# Nanobody mutations at a modelled interface with S100-A10

The starting design is a nanobody (VHH) that lies across a largely helical face of its target, protein S100-A10, touching it with all three CDR loops and part of the framework. The structures and binding effects described here, however plausible, are computed predictions rather than measurements.

Target sequence: MPSQMEHAMETMMLTFHRFAGDKDHLTKEDLRVLMEREFPGFLENQKDPLAVDKIMKDLDQCRDGKVGFQSFLSLVAGLTIACNDYFVVNMKQKGKK

Starting nanobody sequence: EVQLVESGGGLVQPGGSLRLSCTASGMISLILAVGWYRQAPGNQRELAATIIGIIGTEYADSVKGRFTISRDKNTVYLQMNSLKPEDTAVYYCHLLEFSGSPPYARYWGQGTQVTVSS

In silico complex, binder last:
């Protein structure tokens, strides 16, 4: 049976393709819809009407309006690092290592 | 490059209130987390309050119910009520923003002193 990590990797891959459709990339609107559905509240919490434009600027390395799977994984990494940073700090403040 | 400017620290009597502000300047990308850490003399820096992108707002147990973190665009606030002598510390603004490679960048403010004493 696949491990939890293997399922998580599959879920990330399938999520990307669900919003990309028949394309090999996300457009800006695909990314907006993905983030609204998969990370609810995150865009709203930026309190910036240009939040998606800024994300596109960071992820669109080729300046062609396309976010490939590798760029999508970079976004997931950044979001996950913020969560892990909090987890580590919380463990230290509670006296655990 | 992002610069963080804190304000609002000072001397206050026990039971008093202070409101800290931190404004991020420069080119600000996607904010992954923003918040306040504090460090009392002889202690390690500890989290007081944070807004974590996909998790939401979190507080240290020691300040929960007394401190409220909030954010308005590129400014983050810490409302500190019912202050106690144990809250005496230098308070640091902390920002984690998304970047391309590595996928994050971390910034600290200079710190603002909060002193709670009679």
């Amino acid at each position: 049976m696949p491990s939890q990590m293997e399922h998580a990797m599959e879920t990330m891959m399938l999520t990307f393709h669900r919003f990309a459709g028949d394309k090999d990339h996300l457009t800006k609107e695909d990314l907006r819809v993905l983030m609204e559905r998969e990370f609810p509240g995150f865009l709203e919490n930026q309190k910036d009407p240009l939040a998606v434009d800024k994300i596109m600027k960071d992820l669109d390395q080729c300046r062609d309006g396309k976010v490939g799977f590798q760029s999508f994984l970079s976004l997931v990494a950044g979001l996950t690092i913020a969560c892990n940073d909090y987890f580590v700090v919380n463990m230290k403040q509670k006296g655990k290592k | 490059e992002v610069q963080l400017v804190e304000s609002g620290g000072g001397l206050v009597q026990p039971g008093g209130s202070l409101r800290l502000s931190c404004t991020a300047s420069g080119m600000i990308s996607l904010i992954l987390a923003v918040g306040w850490y504090r460090q009392a003399p002889g202690n390690q820096r500890e989290l007081a309050a944070t807004i974590i992108g996909i998790i939401g707002t979190e507080y240290a147990d020691s300040v929960k119910g007394r401190f409220t973190i909030s954010r308005d665009k590129n400014t983050v606030y810490l409302q500190m009520n019912s202050l106690k002598p144990e809250d005496t510390a230098v308070y640091y603004c902390h920002l984690l923003e998304f970047s391309g490679s590595p996928p994050y960048a971390r910034y600290w403010g200079q710190g603002t002193q909060v002193t709670v004493s009679s």

Numbering is sequential along each chain and follows no antibody scheme. The binder's Leu30, Leu32, Ile52, Ile54 and Phe98 cover a mostly nonpolar target surface that includes Phe42, Leu75, Leu79 and Ala82. Around it, binder Ser29 hydrogen-bonds to target Asp58, binder Glu58 hydrogen-bonds to target Tyr86, and binder Arg106 forms a salt bridge with target Asp85.

Each step mutates the template, meaning the best design so far, and is compared with it.

## Step 1. Positions 30 and 52

Leucine 30 to phenylalanine is scored together with isoleucine 52 to tyrosine, and the predicted verdict is a large loss. In the template, Leu30 (CDR1) rests against target Phe42, Gln46 and Ile55, and Ile52 (CDR2) against target Ala82, Cys83 and Tyr86. The variant cannot be placed reliably on the target. The rings may be too bulky, but this pair cannot show which mutation is responsible.

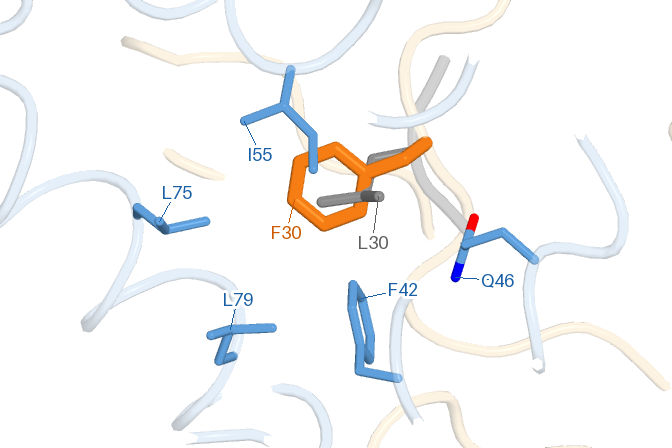
Leucine 30 to phenylalanine, with the old side chain in gray, the new one in orange, and target Phe42, Gln46, Ile55, Leu75 and Leu79 in blue. Here and below, any dashes link polar atoms that lie close in one sampled model; a bond that most other predictions lack is treated as absent in the text.

## Step 2. Position 53

Introduced into the template, glycine 53 to alanine produces no net change in predicted binding. This CDR2 glycine only grazes target Phe42 and Asn45. Alanine packs against Phe42, and its backbone hydrogen-bonds to Asn45. A methyl group appears to fit, but brings no clear benefit and is not retained.

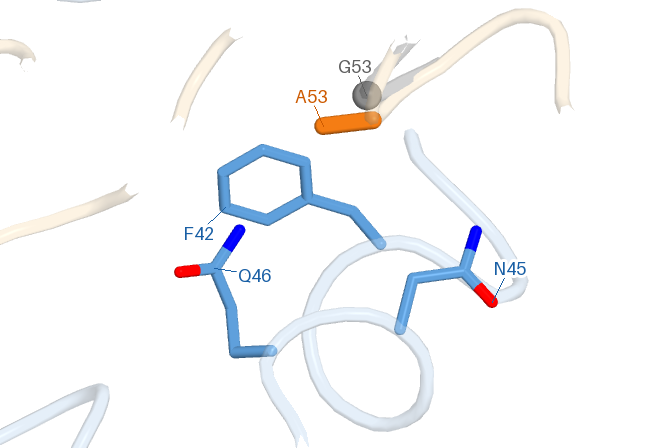
Glycine 53 to alanine, with target Phe42, Asn45 and Gln46.

## Step 3. Position 54

With isoleucine 54 to leucine, predicted affinity is maintained. Both isomers reach from CDR2 to target Phe39, Phe42, Leu79 and Cys83, suggesting that this hydrophobic patch accepts either branching pattern. The template keeps isoleucine.

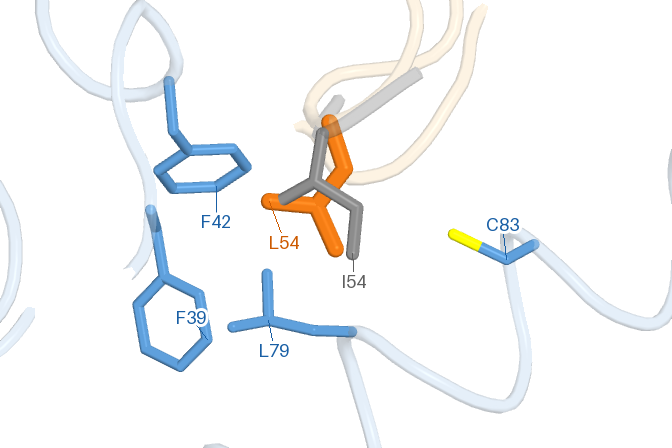
Isoleucine 54 to leucine, with target Phe39, Phe42, Leu79 and Cys83.

## Step 4. Positions 30 and 96

Introduce leucine 30 to threonine along with leucine 96 to methionine, and the result is a large improvement in predicted binding. Thr30 gives up leucine's contact with target Gln46, stays against Phe42 and Ile55, and hydrogen-bonds to target Asp58 through both backbone and side chain. Met96, in CDR3, touches target Ala82 as leucine did.

Elsewhere, binder Ile51 and Gly53 engage target Asn45, and binder Arg71 reaches target Lys47, while binder Ile54 leaves target Phe42. Threonine's methyl and hydroxyl plausibly suit a boundary between nonpolar and acidic surface, although neither mutation is tested alone. Both enter the template.

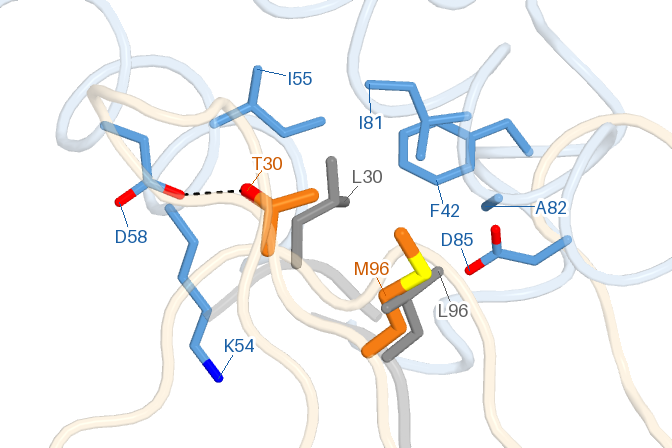
Leucine 30 to threonine and leucine 96 to methionine, with target Phe42, Ile55, Asp58, Ile81 and Ala82 among the residues drawn.

## Step 5. Positions 53 and 98

If the binder acquires glycine 53 to lysine and phenylalanine 98 to methionine, the complex is expected to be much less stable. In the template, the Gly53 backbone bonds to target Asn45, and Phe98 (CDR3) lies against target Asp58, Leu59, Ser74 and Leu75. No dependable arrangement emerges for the variant. Either the long, charged lysine or the missing ring could be the cause, and both mutations are dropped.

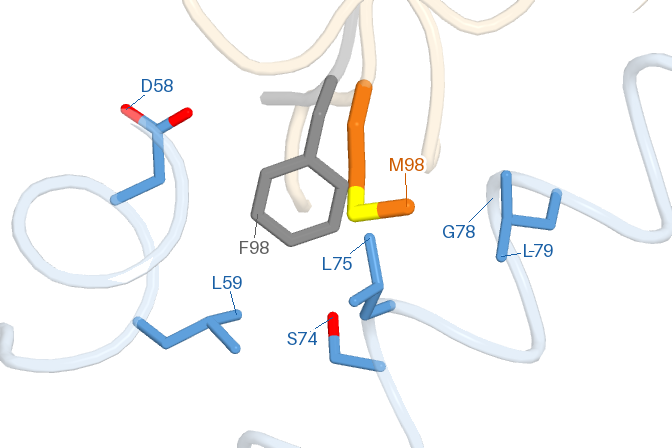
Phenylalanine 98 to methionine, with the variant laid onto the earlier design's pose beside target Asp58, Leu59, Ser74 and Leu75.

## Step 6. Position 58

For glutamate 58 to tyrosine, the computed verdict is a loss. The binder's glutamate, in CDR2, both packs against and hydrogen-bonds to target Tyr86, whereas tyrosine keeps only the packing. That difference need not be the cause, since a rigid ring might also simply fit less well. Glutamate stays.

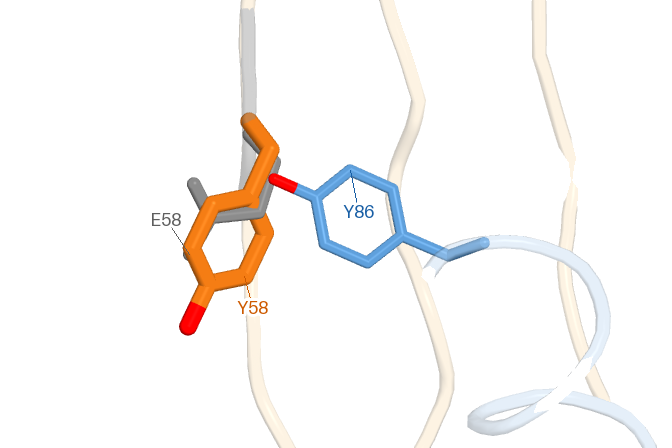
Glutamate 58 to tyrosine, with target Tyr86.

## Step 7. Position 52

Placed in the template, isoleucine 52 to phenylalanine produces a large loss in predicted binding. The ring keeps isoleucine's contacts with target Ala82, Cys83 and Tyr86, and the backbone adds a hydrogen bond to target Asn45. In the framework, Tyr37 replaces Leu47 against target Val89. These contacts do not explain the loss, though a ring may sit awkwardly against the helix. The mutation is discarded.

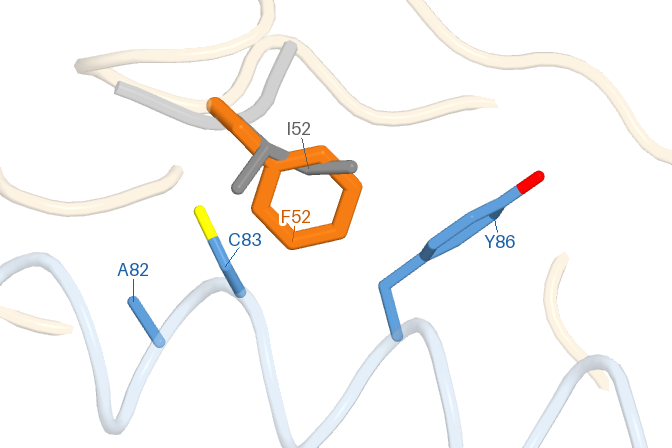
Isoleucine 52 to phenylalanine, with target Ala82, Cys83 and Tyr86.

## Step 8. Position 29

Serine 29 to lysine leaves predicted affinity about the same. The CDR1 serine hydrogen-bonds to target Asp58; lysine lies against that residue but forms no salt bridge, despite its opposite charge. One modest interaction appears to replace another, and the template is unchanged.

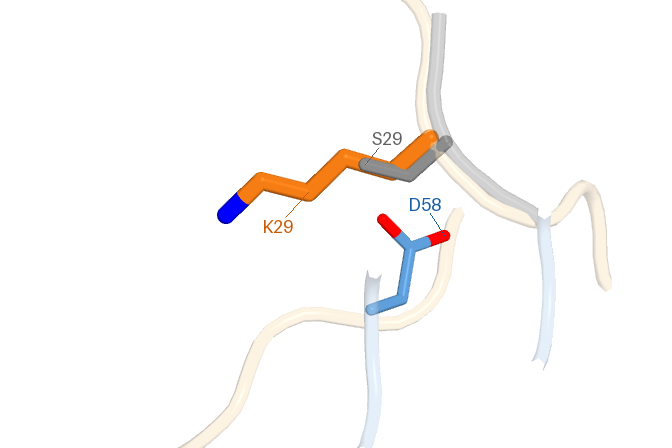
Serine 29 to lysine, with target Asp58.

## Step 9. Positions 31 and 32

Combine isoleucine 31 to tryptophan with leucine 32 to arginine, and a steep decline in predicted binding follows. In the template's CDR1, the Ile31 backbone bonds to target Gln46, and Leu32 sits on target Gly78 and Leu79. The variant's position on the target is uncertain. Burying a charge on that nonpolar surface would be costly, but the bulky tryptophan may also contribute. Neither is kept.

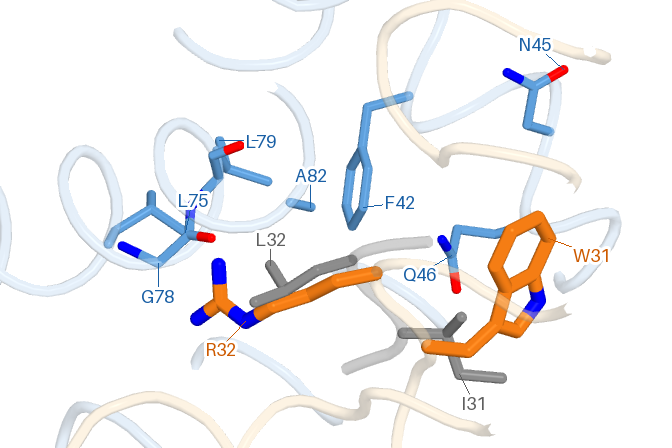
Leucine 32 to arginine and isoleucine 31 to tryptophan, with target Phe42, Gln46, Gly78 and Leu79 among the residues drawn.

## Step 10. Positions 32 and 58

Assuming the binder takes on leucine 32 to tryptophan and glutamate 58 to tryptophan, the modelled complex is far less stable. Trp32 adds target Phe42 and Leu75 to leucine's contacts. Trp58 preserves the hydrogen bond and packing with target Tyr86 and reaches target Asn90.

However, binder Phe98 loses target Leu59 and Ser74, and binder Glu46 loses target Gln93. One or both rings may gain local contact by displacing other parts of the interface. The pair is set aside.

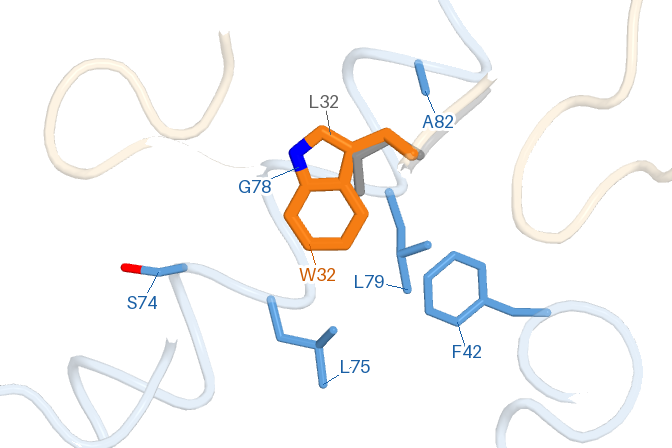
Leucine 32 to tryptophan, with target Phe42, Ser74, Leu75, Gly78, Leu79 and Ala82.

## Step 11. Position 58

Glutamate 58 to arginine receives a neutral verdict in the prediction. Arginine packs on target Tyr86 without glutamate's hydrogen bond, and binder Ile55 now touches Tyr86 too. Neither that bond nor the negative charge seems essential, so the missing bond alone is unlikely to explain step 6. Glutamate remains in the template.

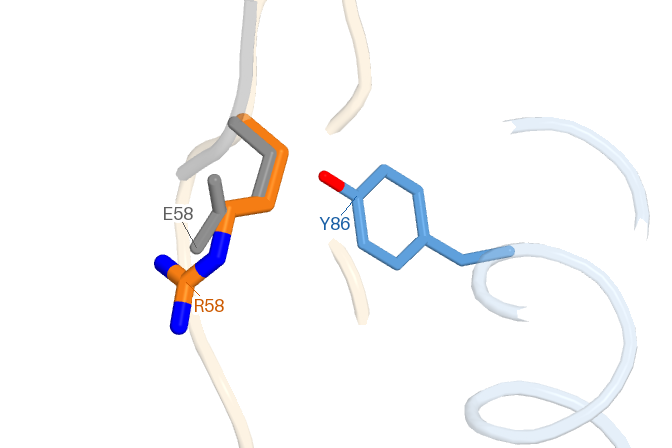
Glutamate 58 to arginine, with target Tyr86.

## Step 12. Position 32

Made in the template, leucine 32 to isoleucine produces a loss in predicted binding. Isoleucine retains target Gly78 and Leu79 and adds Phe42 and Ala82, but binder Gly53 loses its backbone bond to target Asn45. Branching closer to the backbone may shift how the loops sit, outweighing the added packing. Leucine is retained.

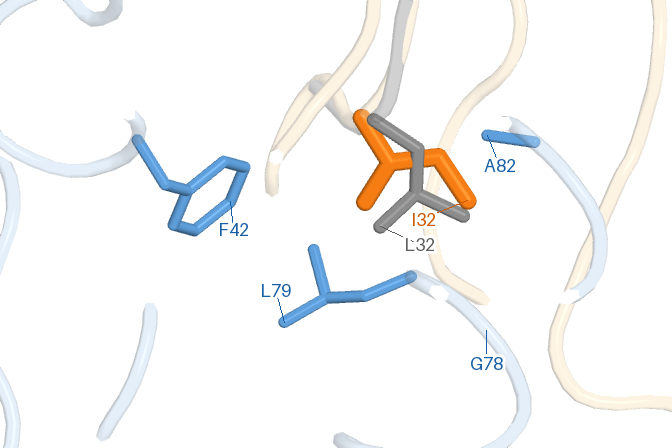
Leucine 32 to isoleucine, with target Phe42, Gly78, Leu79 and Ala82.

## Step 13. Position 29

With serine 29 to histidine, predicted affinity is improved. Histidine keeps serine's hydrogen bond to target Asp58 and also packs against it. Serine offers only the bond and lysine only the packing, so the advantage plausibly lies in supplying both. His29 joins the template.

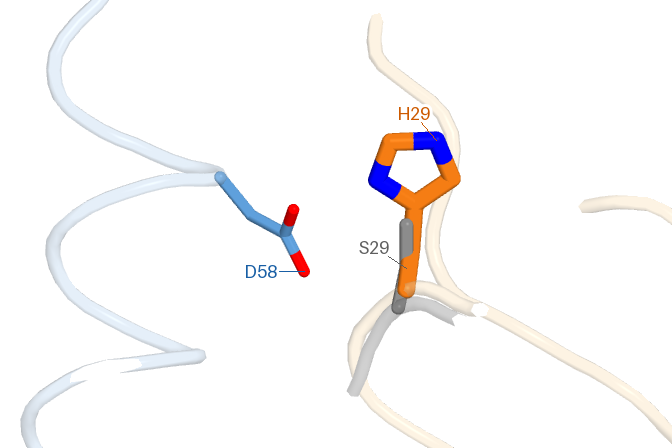
Serine 29 to histidine, with target Asp58.

## Step 14. Positions 53 and 104

Introduce glycine 53 to lysine with tyrosine 104 to tryptophan, and predicted binding declines sharply. Lys53 keeps the backbone bond to target Asn45, packs on target Phe42, and hydrogen-bonds to the target backbone at Phe42, Asn45 and Gln46. Trp104, in CDR3, touches target Ile81 as tyrosine did.

Binder Thr30 gains a bond to the backbone of target Ile55, but the binder's Ile31, Leu32 and Leu47 lose interactions with the target's Gln46, Leu79 and Gln93, respectively. Lys53 also appears in step 5, which makes it a suspect, although it is never isolated. The template stands.

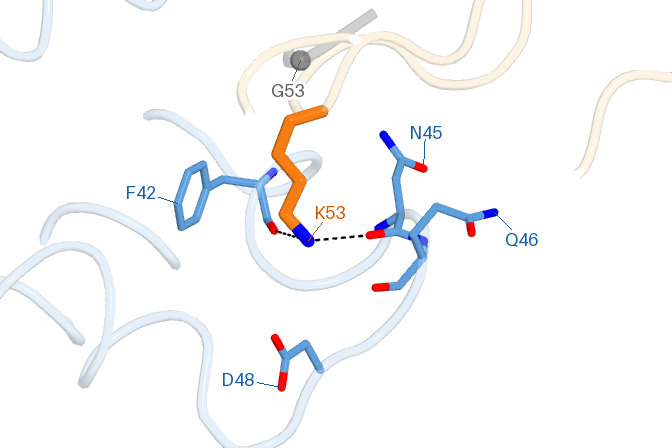
Glycine 53 to lysine, with target Phe42, Asn45, Gln46 and Asp48.

## Step 15. Position 52

Should the binder acquire isoleucine 52 to tyrosine, the complex is predicted to be much less stable. Tyrosine holds target Ala82 and Tyr86 but loses Cys83. A new backbone bond to target Asn45, and contact between binder Ile55 and target Tyr86, do not compensate. Together with step 7, this suggests that the site favors a compact aliphatic side chain over a ring, and this mutation could by itself account for step 1. Isoleucine stays.

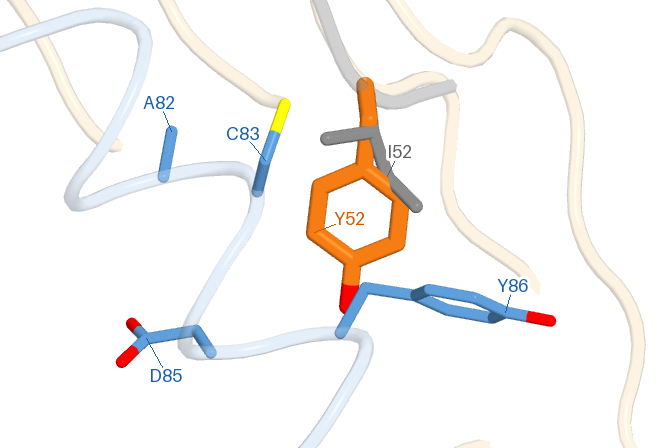
Isoleucine 52 to tyrosine, with target Ala82, Cys83, Asp85 and Tyr86.

## Step 16. Position 98

For phenylalanine 98 to tyrosine, the computed verdict is a gain. The ring still lies against target Asp58, Leu59, Ser74 and Leu75, and the added hydroxyl allows a hydrogen bond to Ser74. The benefit probably comes from engaging a polar neighbor without sacrificing packing. Tyr98 is carried forward.

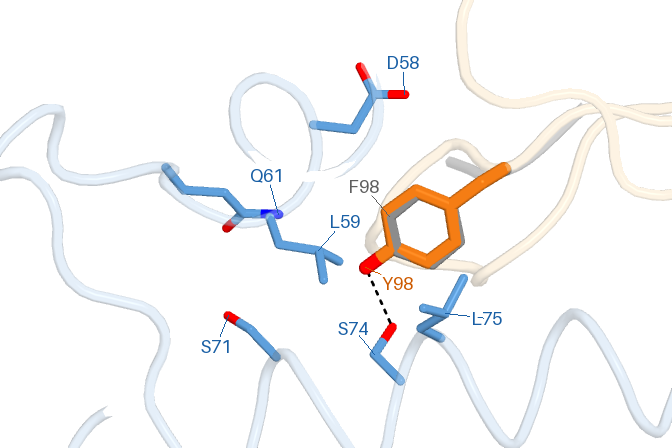
Phenylalanine 98 to tyrosine, with target Asp58, Leu59, Gln61, Ser71, Ser74 and Leu75.

## Step 17. Positions 32 and 100

Introduced together, leucine 32 to proline and glycine 100 to arginine produce a large loss in predicted binding. Pro32 trades target Gly78 and Leu79 for Phe42 and Ala82. In CDR3, Arg100 gives up glycine's backbone bond to target Ser74, bonding instead to target Gln61, Ser71 and the Leu59 backbone.

The binder's Glu46 and Ile54 also lose target Gln93 and Phe39, respectively, and its Arg71 loses a bond to the backbone of target Asn45. Both mutations restrict backbone freedom, so either could reshape a loop. Neither is adopted.

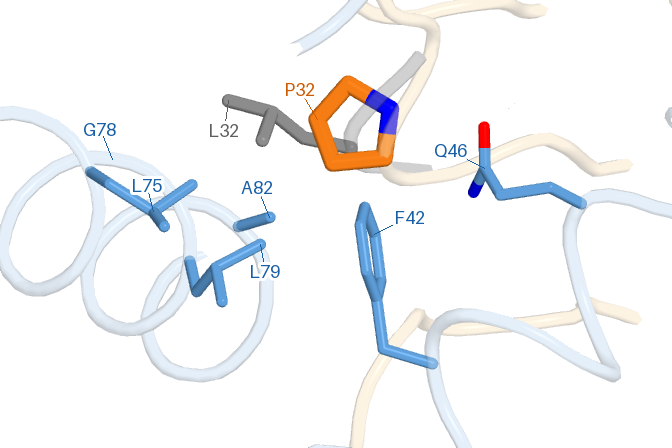
Leucine 32 to proline, with target Phe42, Gln46, Leu75, Gly78, Leu79 and Ala82.

## Step 18. Positions 98 and 103

With tyrosine 98 to histidine and proline 103 to tyrosine, predicted affinity is worsened. His98 bonds to and packs on target Ser74 but no longer covers target Asp58, Leu59 or Leu75. Pro103 (CDR3) rests on target Ala77 and Gly78, whereas Tyr103 finds no lasting contact.

Binder Gly100 shifts its backbone bond from target Ser74 to Gln61, and binder Leu32 gains target Phe42. Reduced CDR3 packing is a likely cause, though the two mutations cannot be separated. The template is kept.

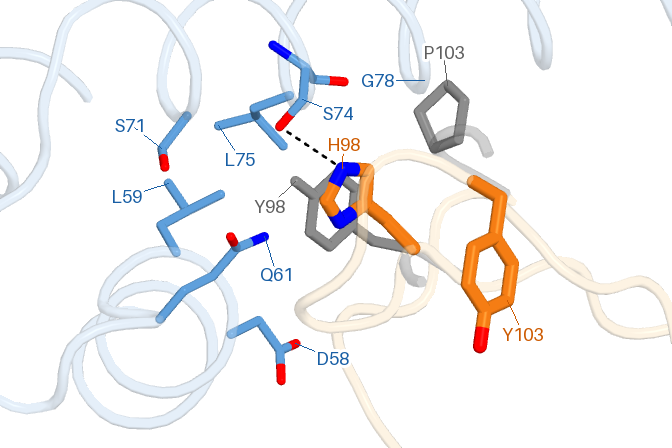
Tyrosine 98 to histidine and proline 103 to tyrosine, with target Asp58, Leu59, Ser74, Leu75 and Gly78 among the residues drawn.

## The resulting design

The best design is that of step 16, which carries serine 29 to histidine, leucine 30 to threonine, leucine 96 to methionine and phenylalanine 98 to tyrosine. Its interface is modelled with confidence, and it is predicted to bind far better than the starting design.

Final nanobody sequence: EVQLVESGGGLVQPGGSLRLSCTASGMIHTILAVGWYRQAPGNQRELAATIIGIIGTEYADSVKGRFTISRDKNTVYLQMNSLKPEDTAVYYCHLMEYSGSPPYARYWGQGTQVTVSS

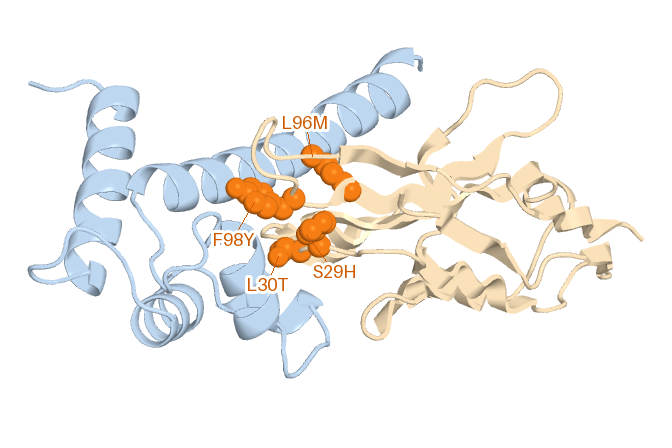
The whole final complex, with the target in pale blue, the binder in pale orange, and side chains that differ from the start as orange spheres.

## What the predictions favor against S100-A10

The predictions favor aliphatic side chains over the target's hydrophobic center: leucine at binder position 32 against target Gly78 and Leu79, isoleucine at 52 against target Ala82, Cys83 and Tyr86, and either isomer at 54 near target Phe39 and Leu79. At the edge, they favor residues that both pack and hydrogen-bond, namely binder His29 and Thr30 at target Asp58, and binder Tyr98 at target Ser74. Thr30 is supported only jointly with Met96, which lies against target Ile81 and Ala82.

Binder position 53 accepts glycine or alanine, and position 58 accepts glutamate or arginine beside target Tyr86. The binder's Leu47, Arg71 and Arg106 also carry interface contacts, but their importance is untested.

The predictions argue against phenylalanine or tyrosine at binder position 52, isoleucine at 32 and tyrosine at 58. Lysine at 53, and arginine, tryptophan or proline at 32, are doubtful on the weaker evidence of paired mutations. Added contacts alone are a poor guide, and the favored designs extend the interface while leaving its central packing largely intact.